Q: The target is large ribosomal subunit protein bL21 from a Patescibacteria bacterium: MKAVIKTGGKQYLVGENDVLVVDKLPEAEAAKVTFNEVLLTADDEGKTVTLGTPTVAEAKVEAEVVQQFKDDKLRVFKMRRRKRYRKSMGHRQDLTKIKIVSITA

The starting binder is this nanobody: QVQLQESGGGLVQAGGSLTLSCAVSGLTSSILLMGWFRQAPGKEREFVAAIWWSNGNPYYTDSVKGRFTISRDNAKNTVFLQMNSLKPEDTAVYYCAALEDHYDYYYGNRGVSNYWGQGTQVTVSS

In silico complex, binder last:
């Protein structure tokens, strides 16, 4: 079974046992998270697609927090005509890695 | 900017046929799923048919199975709904919908964006 979940203002296609990285969630590592904003469900056998209006009323996606971390983007140093000038692009976003445990439709 | 262009709606007698089409433009990534929904007066929007873009697997609501056929043209990013044996109960505004798949290679996420057409009226007279 697959589902489209909405979290952090973004939408993700997920299946059971998928691992994904979303905007920071407040739960600690190993904690259980339930997503009730499910916009779509589809079975893997191709029999049923259910779209929400706006959400699929009985659908839930359960996940486990695997890791709380910061985005590991590369720093970009820009050398301008002044040799000591450096501009860091290093704002790192707080992120949460989750594993999808179950999808209930 | 993503746009869905629907066509093929109209007035038809019971037992007749119509073909709806919907072309999507302005995508920056791949189509995941396209489909058709409908909304009759006083009712909620309901699923009609959808097709997975990668393999062409179709899905139908029970009330249209055997009468409607969804198909796609990969090269033109266009979905079709062939509607046969139309009934007055099929009268509705039919909406095209598209899901765009945004694969993030850095994190491996499958982000999804959804888009809707403005709808095309199908009216089936008895």
């Amino acid at each position: 079974m697959k589902a489209v979940i909405k979290t952090g203002g973004k939408q993700y296609l997920v299946g059971e046992n998928d691992v994904l990285v979303v905007d920071k969630l407040p739960e600690a590592e190993a904690a259980k998270v339930t997503f009730n904003e499910v916009l779509l469900t589809a079975d893997d056998e191709g029999k049923t697609v259910t779209l929400g209006t706006p959400t699929v009323a009985e659908a839930k996606v359960e996940a486990e927090v695997v890791q709380q971390f910061k985005d590991d983007k590369l720093r970009v140093f820009k050398m301008r005509r002044r040799k000591r000038y450096r501009k860091s692009m290093g704002h790192r976003q707080d992120l949460t890695k989750i594993k999808i445990v179950s999808i209930t439709a | 900017q993503v746009q869905l262009q629907e066509s093929g709606g109209g007035l038809v007698q019971a037992g007749g046929s119509l073909t709806l089409s919907c072309a999507v433009s302005g995508l920056t990534s791949s189509i995941l799923l396209m489909g058709w929904f409908r909304q009759a007066p006083g009712k909620e929007r309901e699923f009609v048919a959808a097709i997975w873009w990668s393999n062409g697997n179709p899905y139908y609501t029970d009330s249209v199975k055997g009468r409607f056929t969804i198909s796609r043209d990969n090269a033109k990013n266009t979905v079709f709904l062939q509607m046969n044996s139309l009934k007055p109960e099929d009268t509705a505004v039919y909406y095209c919908a598209a899901l765009e798949d945004h694969y993030d290679y850095y994190y491996g996420n499958r982000g999804v964006s959804n888009y809707w057409g403005q709808g095309t009226q199908v009216t089936v007279s008895s």

How does it sit on the target?

A: All structures and binding changes here are computed, not measured. Residues are numbered sequentially along each chain, without an antibody scheme.

CDR3 makes most of the contacts. Its R110 and V112 pair backbone to backbone with L13 and Q11 on a target strand, and its N114 also hydrogen-bonds to Q11. Binder Y107 and N109 lie beside target V21. From the other loops, L32 meets target L13, W52 meets target A42, and Y59 covers target G46 through V49. This design is the first parent, and a mutant replaces the parent only if predicted to bind better.

Q: Is the Y106I mutant a stronger or weaker binder than the parent?

A: Neither; it is predicted to be about on par. In CDR3, Y106 only grazes target K73, and isoleucine finds no lasting partner, so there seems little to lose.

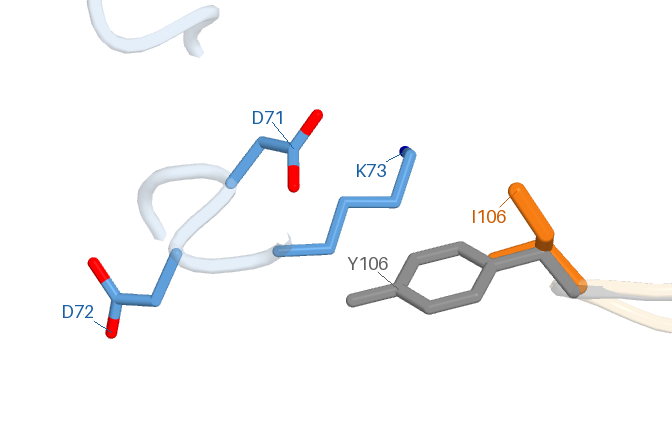
Y106I near target D71, D72 and K73, with the old side chain gray, the new one orange and target residues blue. Each close-up shows one of several predicted models, with close polar atoms joined by dashes; the text counts only contacts that most of the models share.

Q: Would N109D outcompete the parent for the target?

A: No, it is expected to lose badly. N109 rests against target Y12, L20 and V21 and hydrogen-bonds to the V21 backbone. The mutant cannot be placed reliably, but aspartate's side chain cannot donate that bond and would bring a charge into largely nonpolar surroundings.

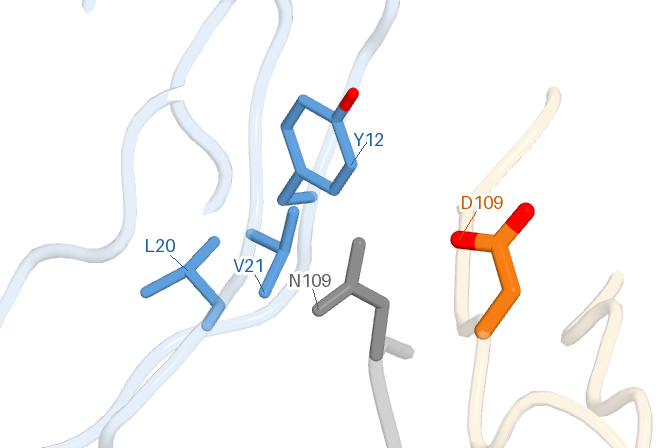
N109D laid onto the parent's pose, with target Y12, L20 and V21.

Q: Which way does affinity move with N109S?

A: Downward, in the prediction, and the pose is uncertain. Serine is neutral and can donate a hydrogen bond, but may be too short to reach the target's V21 backbone.

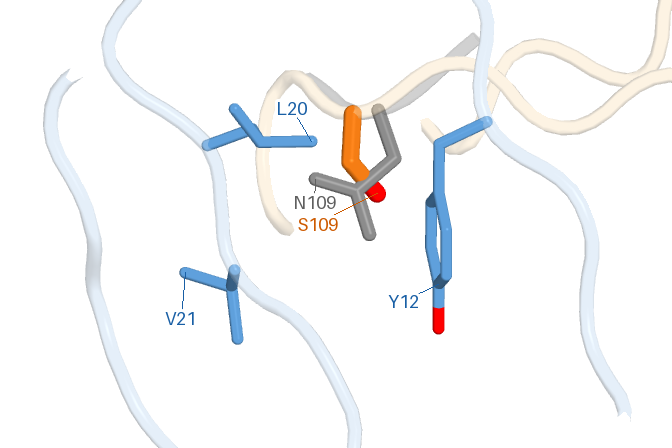
N109S beside target Y12, L20 and V21.

Q: Is N109G a stronger binder?

A: No, it is modelled as weaker, again without a dependable pose. Removing the side chain presumably gives up both the hydrogen bond and the fit against target Y12 and L20.

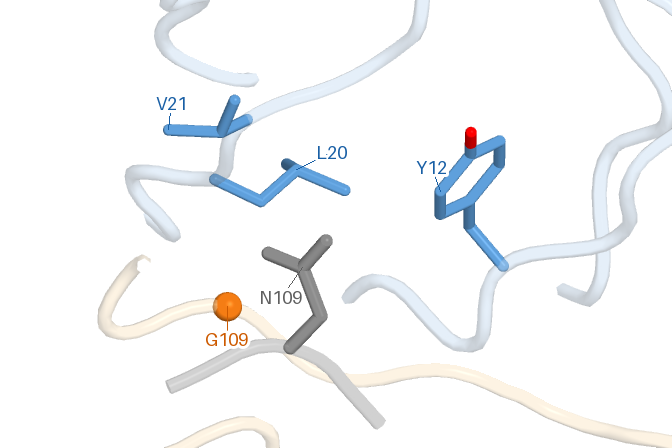
N109G with target Y12, L20 and V21.

Q: Is Y107I stronger or weaker than the parent?

A: Weaker, by prediction. Y107 lies against target V21 and L95 and hydrogen-bonds to D71. The mutant's placement is unclear, but a shorter, branched side chain may not cover that patch as the ring does.

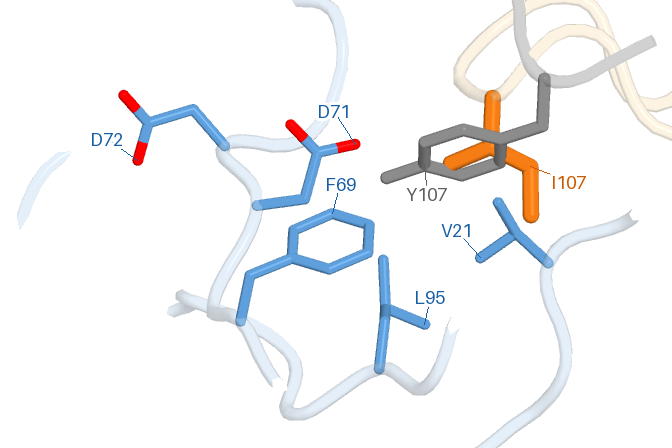
Y107I among target V21, F69, D71, D72 and L95.

Q: Would G111E with N114T outcompete the parent?

A: Yes, it is predicted to, and it becomes the parent. G111 only skims target Q11 and Y12, whereas glutamate has a side chain to lay against the Y12 ring. T114 keeps the hydrogen bond to Q11. Elsewhere, binder F47 gains contact with target T53, and binder N55 bonds to the target's G46 backbone. Neither substitution can be credited alone.

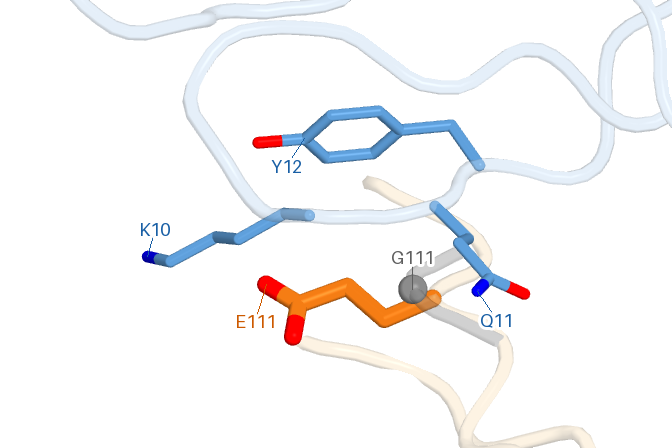
G111E beside target K10, Q11 and Y12.

Q: Where does affinity go with Y59D?

A: The computed affinity stays put. In CDR2, Y59 bonds to the target's G46 backbone and leans on T48 and V49, while aspartate just brushes V49 and T50. The tyrosine's contacts appear dispensable.

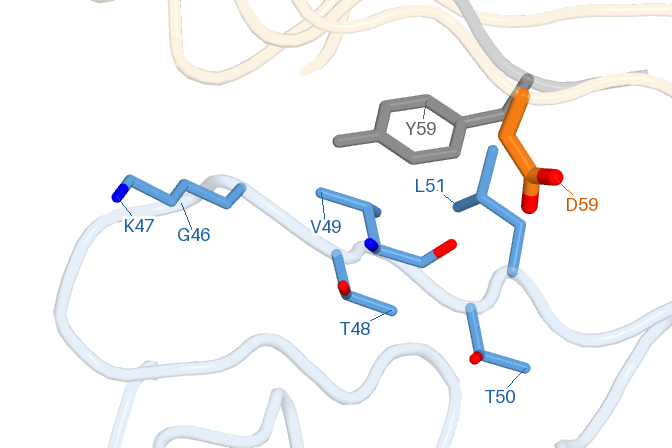
Y59D along target G46 through L51.

Q: Does N109M bind more strongly?

A: No, it is predicted to be far weaker, with no trustworthy pose. Methionine might suit target Y12 and L20, but it is longer and cannot replace the amide's bond to V21. Both size and polarity seem to matter here.

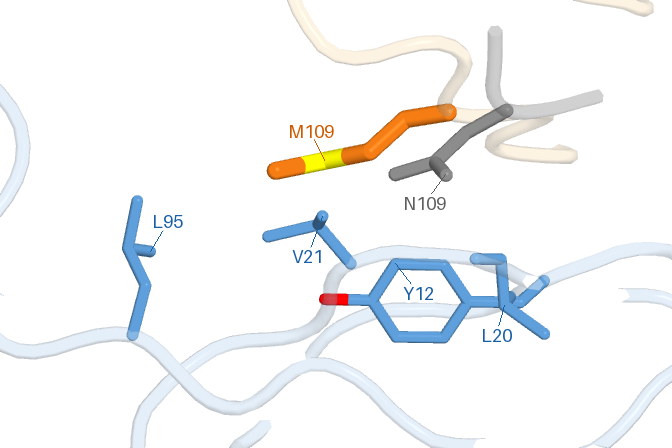
N109M with target Y12, L20, V21 and L95.

Q: Is R110L with E111Y stronger or weaker?

A: About level in the prediction, so the parent stays. L110 keeps arginine's backbone bond and contact with target L13, and Y111 touches target K10 as well as Y12. Binder Y59 gains target K47, while the recent F47 and N55 contacts disappear. Backbone pairing needs no particular side chain, which may explain the tolerance at 110.

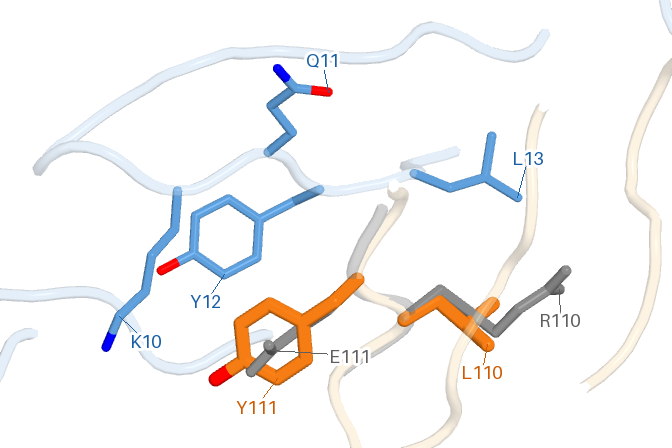
R110L and E111Y along target K10, Q11, Y12 and L13.

Q: Would D101F beat the parent to the target?

A: Yes, it is expected to, and it is carried forward. In CDR3, D101 hardly reaches target L13, whereas phenylalanine settles against it, although binder N55 loses its bond to target G46. Trading a charge for a ring beside a leucine is plausibly favorable.

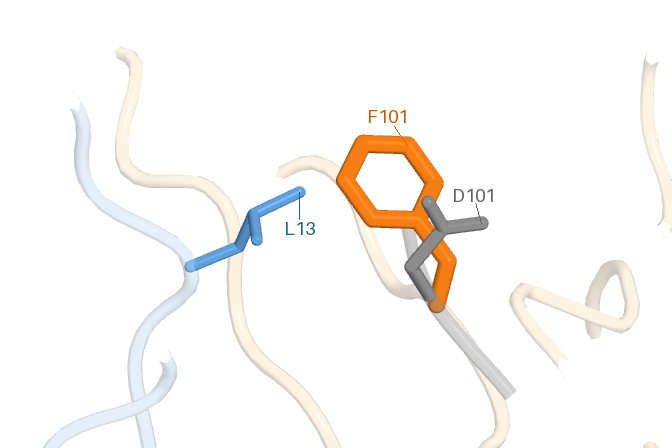
D101F beside target L13.

Q: In which direction does Y107A move affinity?

A: Downward, as modelled. In this parent, Y107 contacts target V21, K73 and L95 and bonds to D71. Alanine retains only a faint touch on V21, probably leaving the nonpolar patch uncovered.

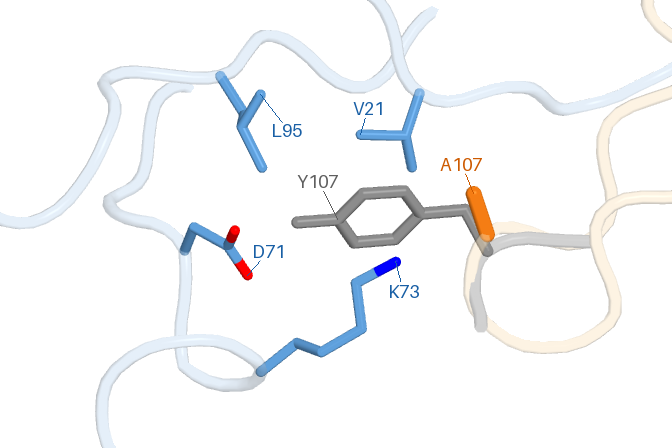
Y107A with target V21, D71, K73 and L95.

Q: Is S54D with Y106R a stronger binder?

A: No, it is predicted to be weaker. Position 54 in CDR2 has no stable target contact either way. Y106, which now bonds to target D71 and rests on K73, gives way to an arginine that forms a salt bridge with D71. Binder Y107 and V112 lose their packing against target K73 and Q11, respectively. The salt bridge may not repay those losses, though S54D could also contribute.

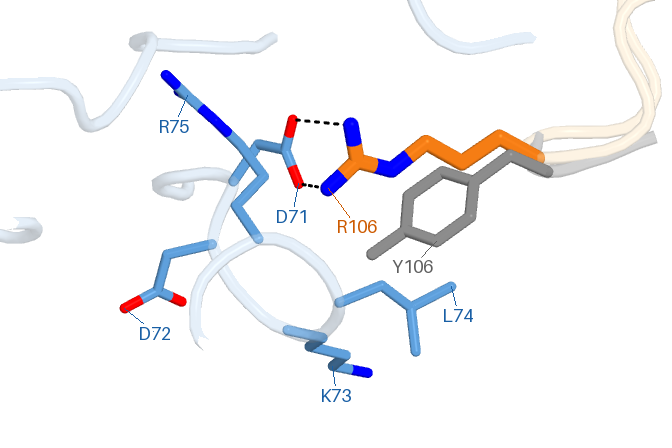
Y106R near target D71 through R75.

Q: Does L33V come out stronger or weaker?

A: Neither, by prediction. In CDR1, L33 presses against target L51, while the shorter valine only grazes L40 and L51. Binder L99 picks up contact with L51, perhaps compensating.

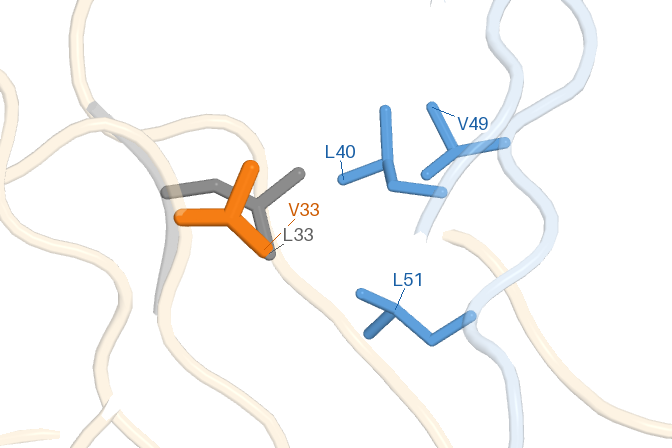
L33V near target L40, V49 and L51.

Q: Would F101Y outcompete the parent?

A: Probably not; they are modelled as evenly matched. Tyrosine has no steady hold on target L13, which suggests that this contact alone does not explain phenylalanine's earlier gain.

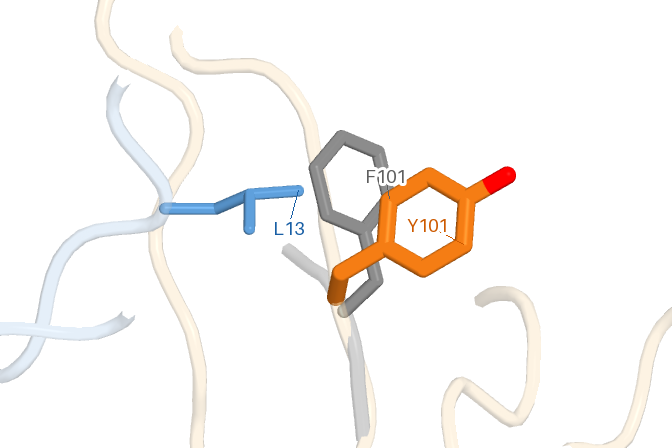
F101Y beside target L13.

Q: Which way does W52L shift affinity?

A: Upward, in the prediction, making this the new parent. In CDR2, W52 sits against target A42 and V49, whereas leucine makes no persistent target contact. The contacts do not explain the improvement.

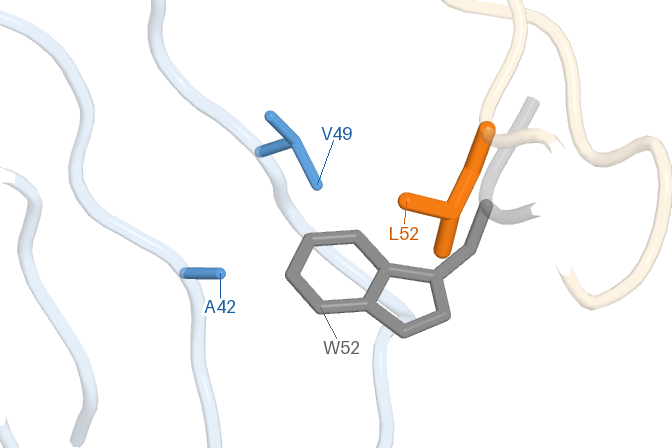
W52L near target A42 and V49.

Q: Does Y107R with T114Y bind more strongly?

A: No, it is expected to bind about as well. R107 keeps target V21 but trades L95 and D71 for a salt bridge to D23 and a hydrogen bond to Q93, close to the like charge of K10. Y114 replaces the hydrogen bond to target Q11 with packing against V4, Q11 and L39. Binder D104 loses a salt bridge to target K73. Gains and losses may cancel.

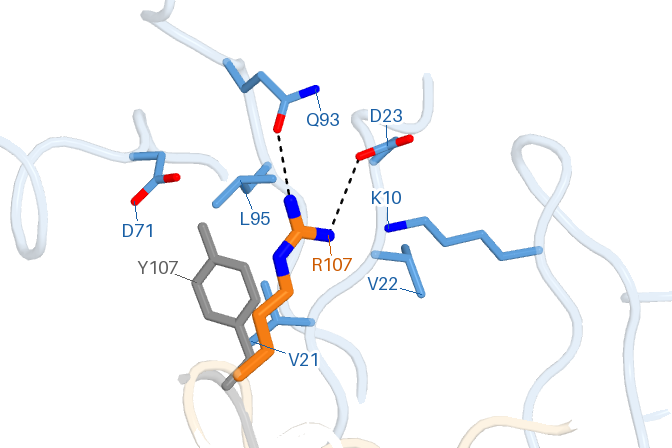
Y107R among target K10, V21, D23, D71, Q93 and L95.

Q: Is Y107F stronger or weaker than the parent?

A: Its computed binding is about equal. Phenylalanine still covers target V21 and L95, but the bond to D71 goes, as does binder D104's salt bridge. The ring seems to matter more than its hydroxyl.

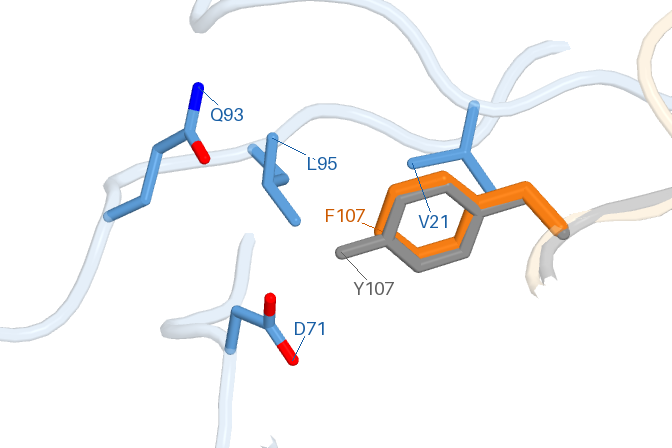
Y107F with target V21, D71, Q93 and L95.

Q: Would F101W win out over the parent?

A: Probably not; the prediction is a tie. Tryptophan loses steady contact with target L13, which binder V112 now touches. Since all three aromatics fare alike, shedding aspartate may be what counts at 101.

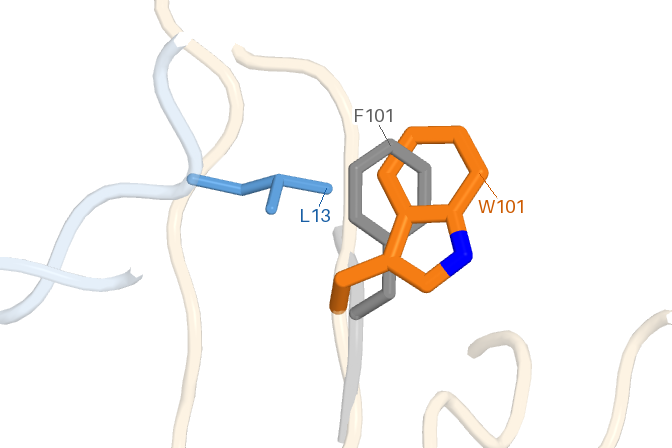
F101W beside target L13.

Q: Where does affinity move with A50L and V112N?

A: Sharply downward, as predicted, and the pose is unresolved. A50 in CDR2 scarcely meets target L51, while V112 nestles against target V4 and Q11 and pairs with the Q11 backbone. Asparagine may be too polar there, or leucine too bulky at 50; their effects cannot be separated.

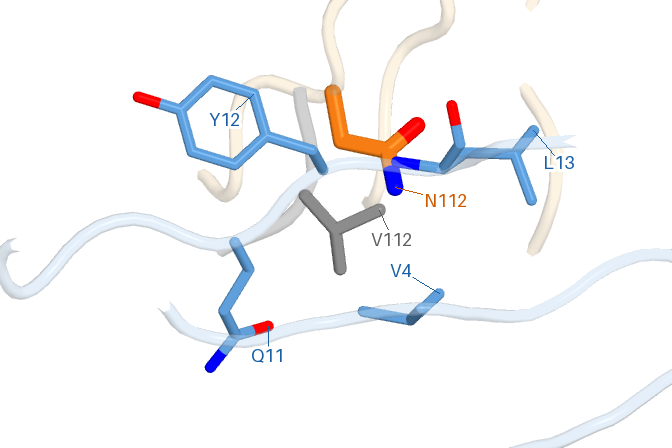
V112N with target V4, Q11, Y12 and L13.

Q: Which design is best overall?

A: The one carrying W52L, D101F, G111E and N114T, which has a confidently modelled interface and is predicted to bind far better than the start: QVQLQESGGGLVQAGGSLTLSCAVSGLTSSILLMGWFRQAPGKEREFVAAILWSNGNPYYTDSVKGRFTISRDNAKNTVFLQMNSLKPEDTAVYYCAALEFHYDYYYGNREVSTYWGQGTQVTVSS

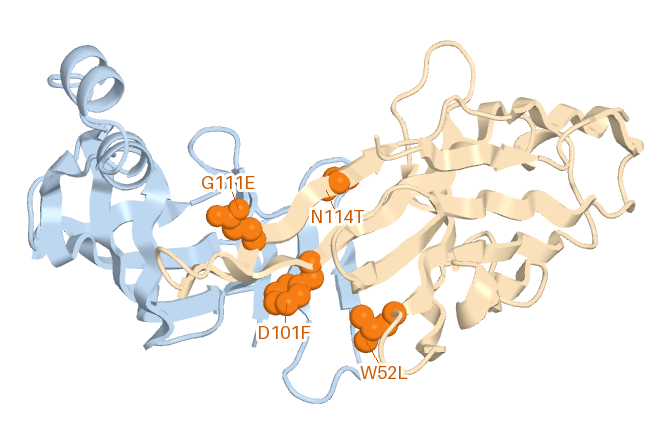
The final complex, with the target pale blue, the binder pale orange and the substituted side chains as orange spheres.

Q: What does this target want from a binder?

A: The predictions favor a CDR3 that pairs its backbone with target Q11 and L13 through positions 110 and 112 and covers the neighboring nonpolar surface. The clearest preference is asparagine at 109, against target Y12 and L20 and bonded to the V21 backbone. At 107, tyrosine or phenylalanine suits target V21 and L95; arginine holds level, but is seen only alongside T114Y.

They also favor an aromatic over aspartate at 101, leucine over tryptophan at 52, and E111 with T114 as a pair. Binder positions 33, 59 and 110 look more forgiving. The substitutions to avoid are aspartate, methionine, serine or glycine at 109, alanine or isoleucine at 107, and the pairs S54D with Y106R and A50L with V112N, so valine remains the safer choice against target V4.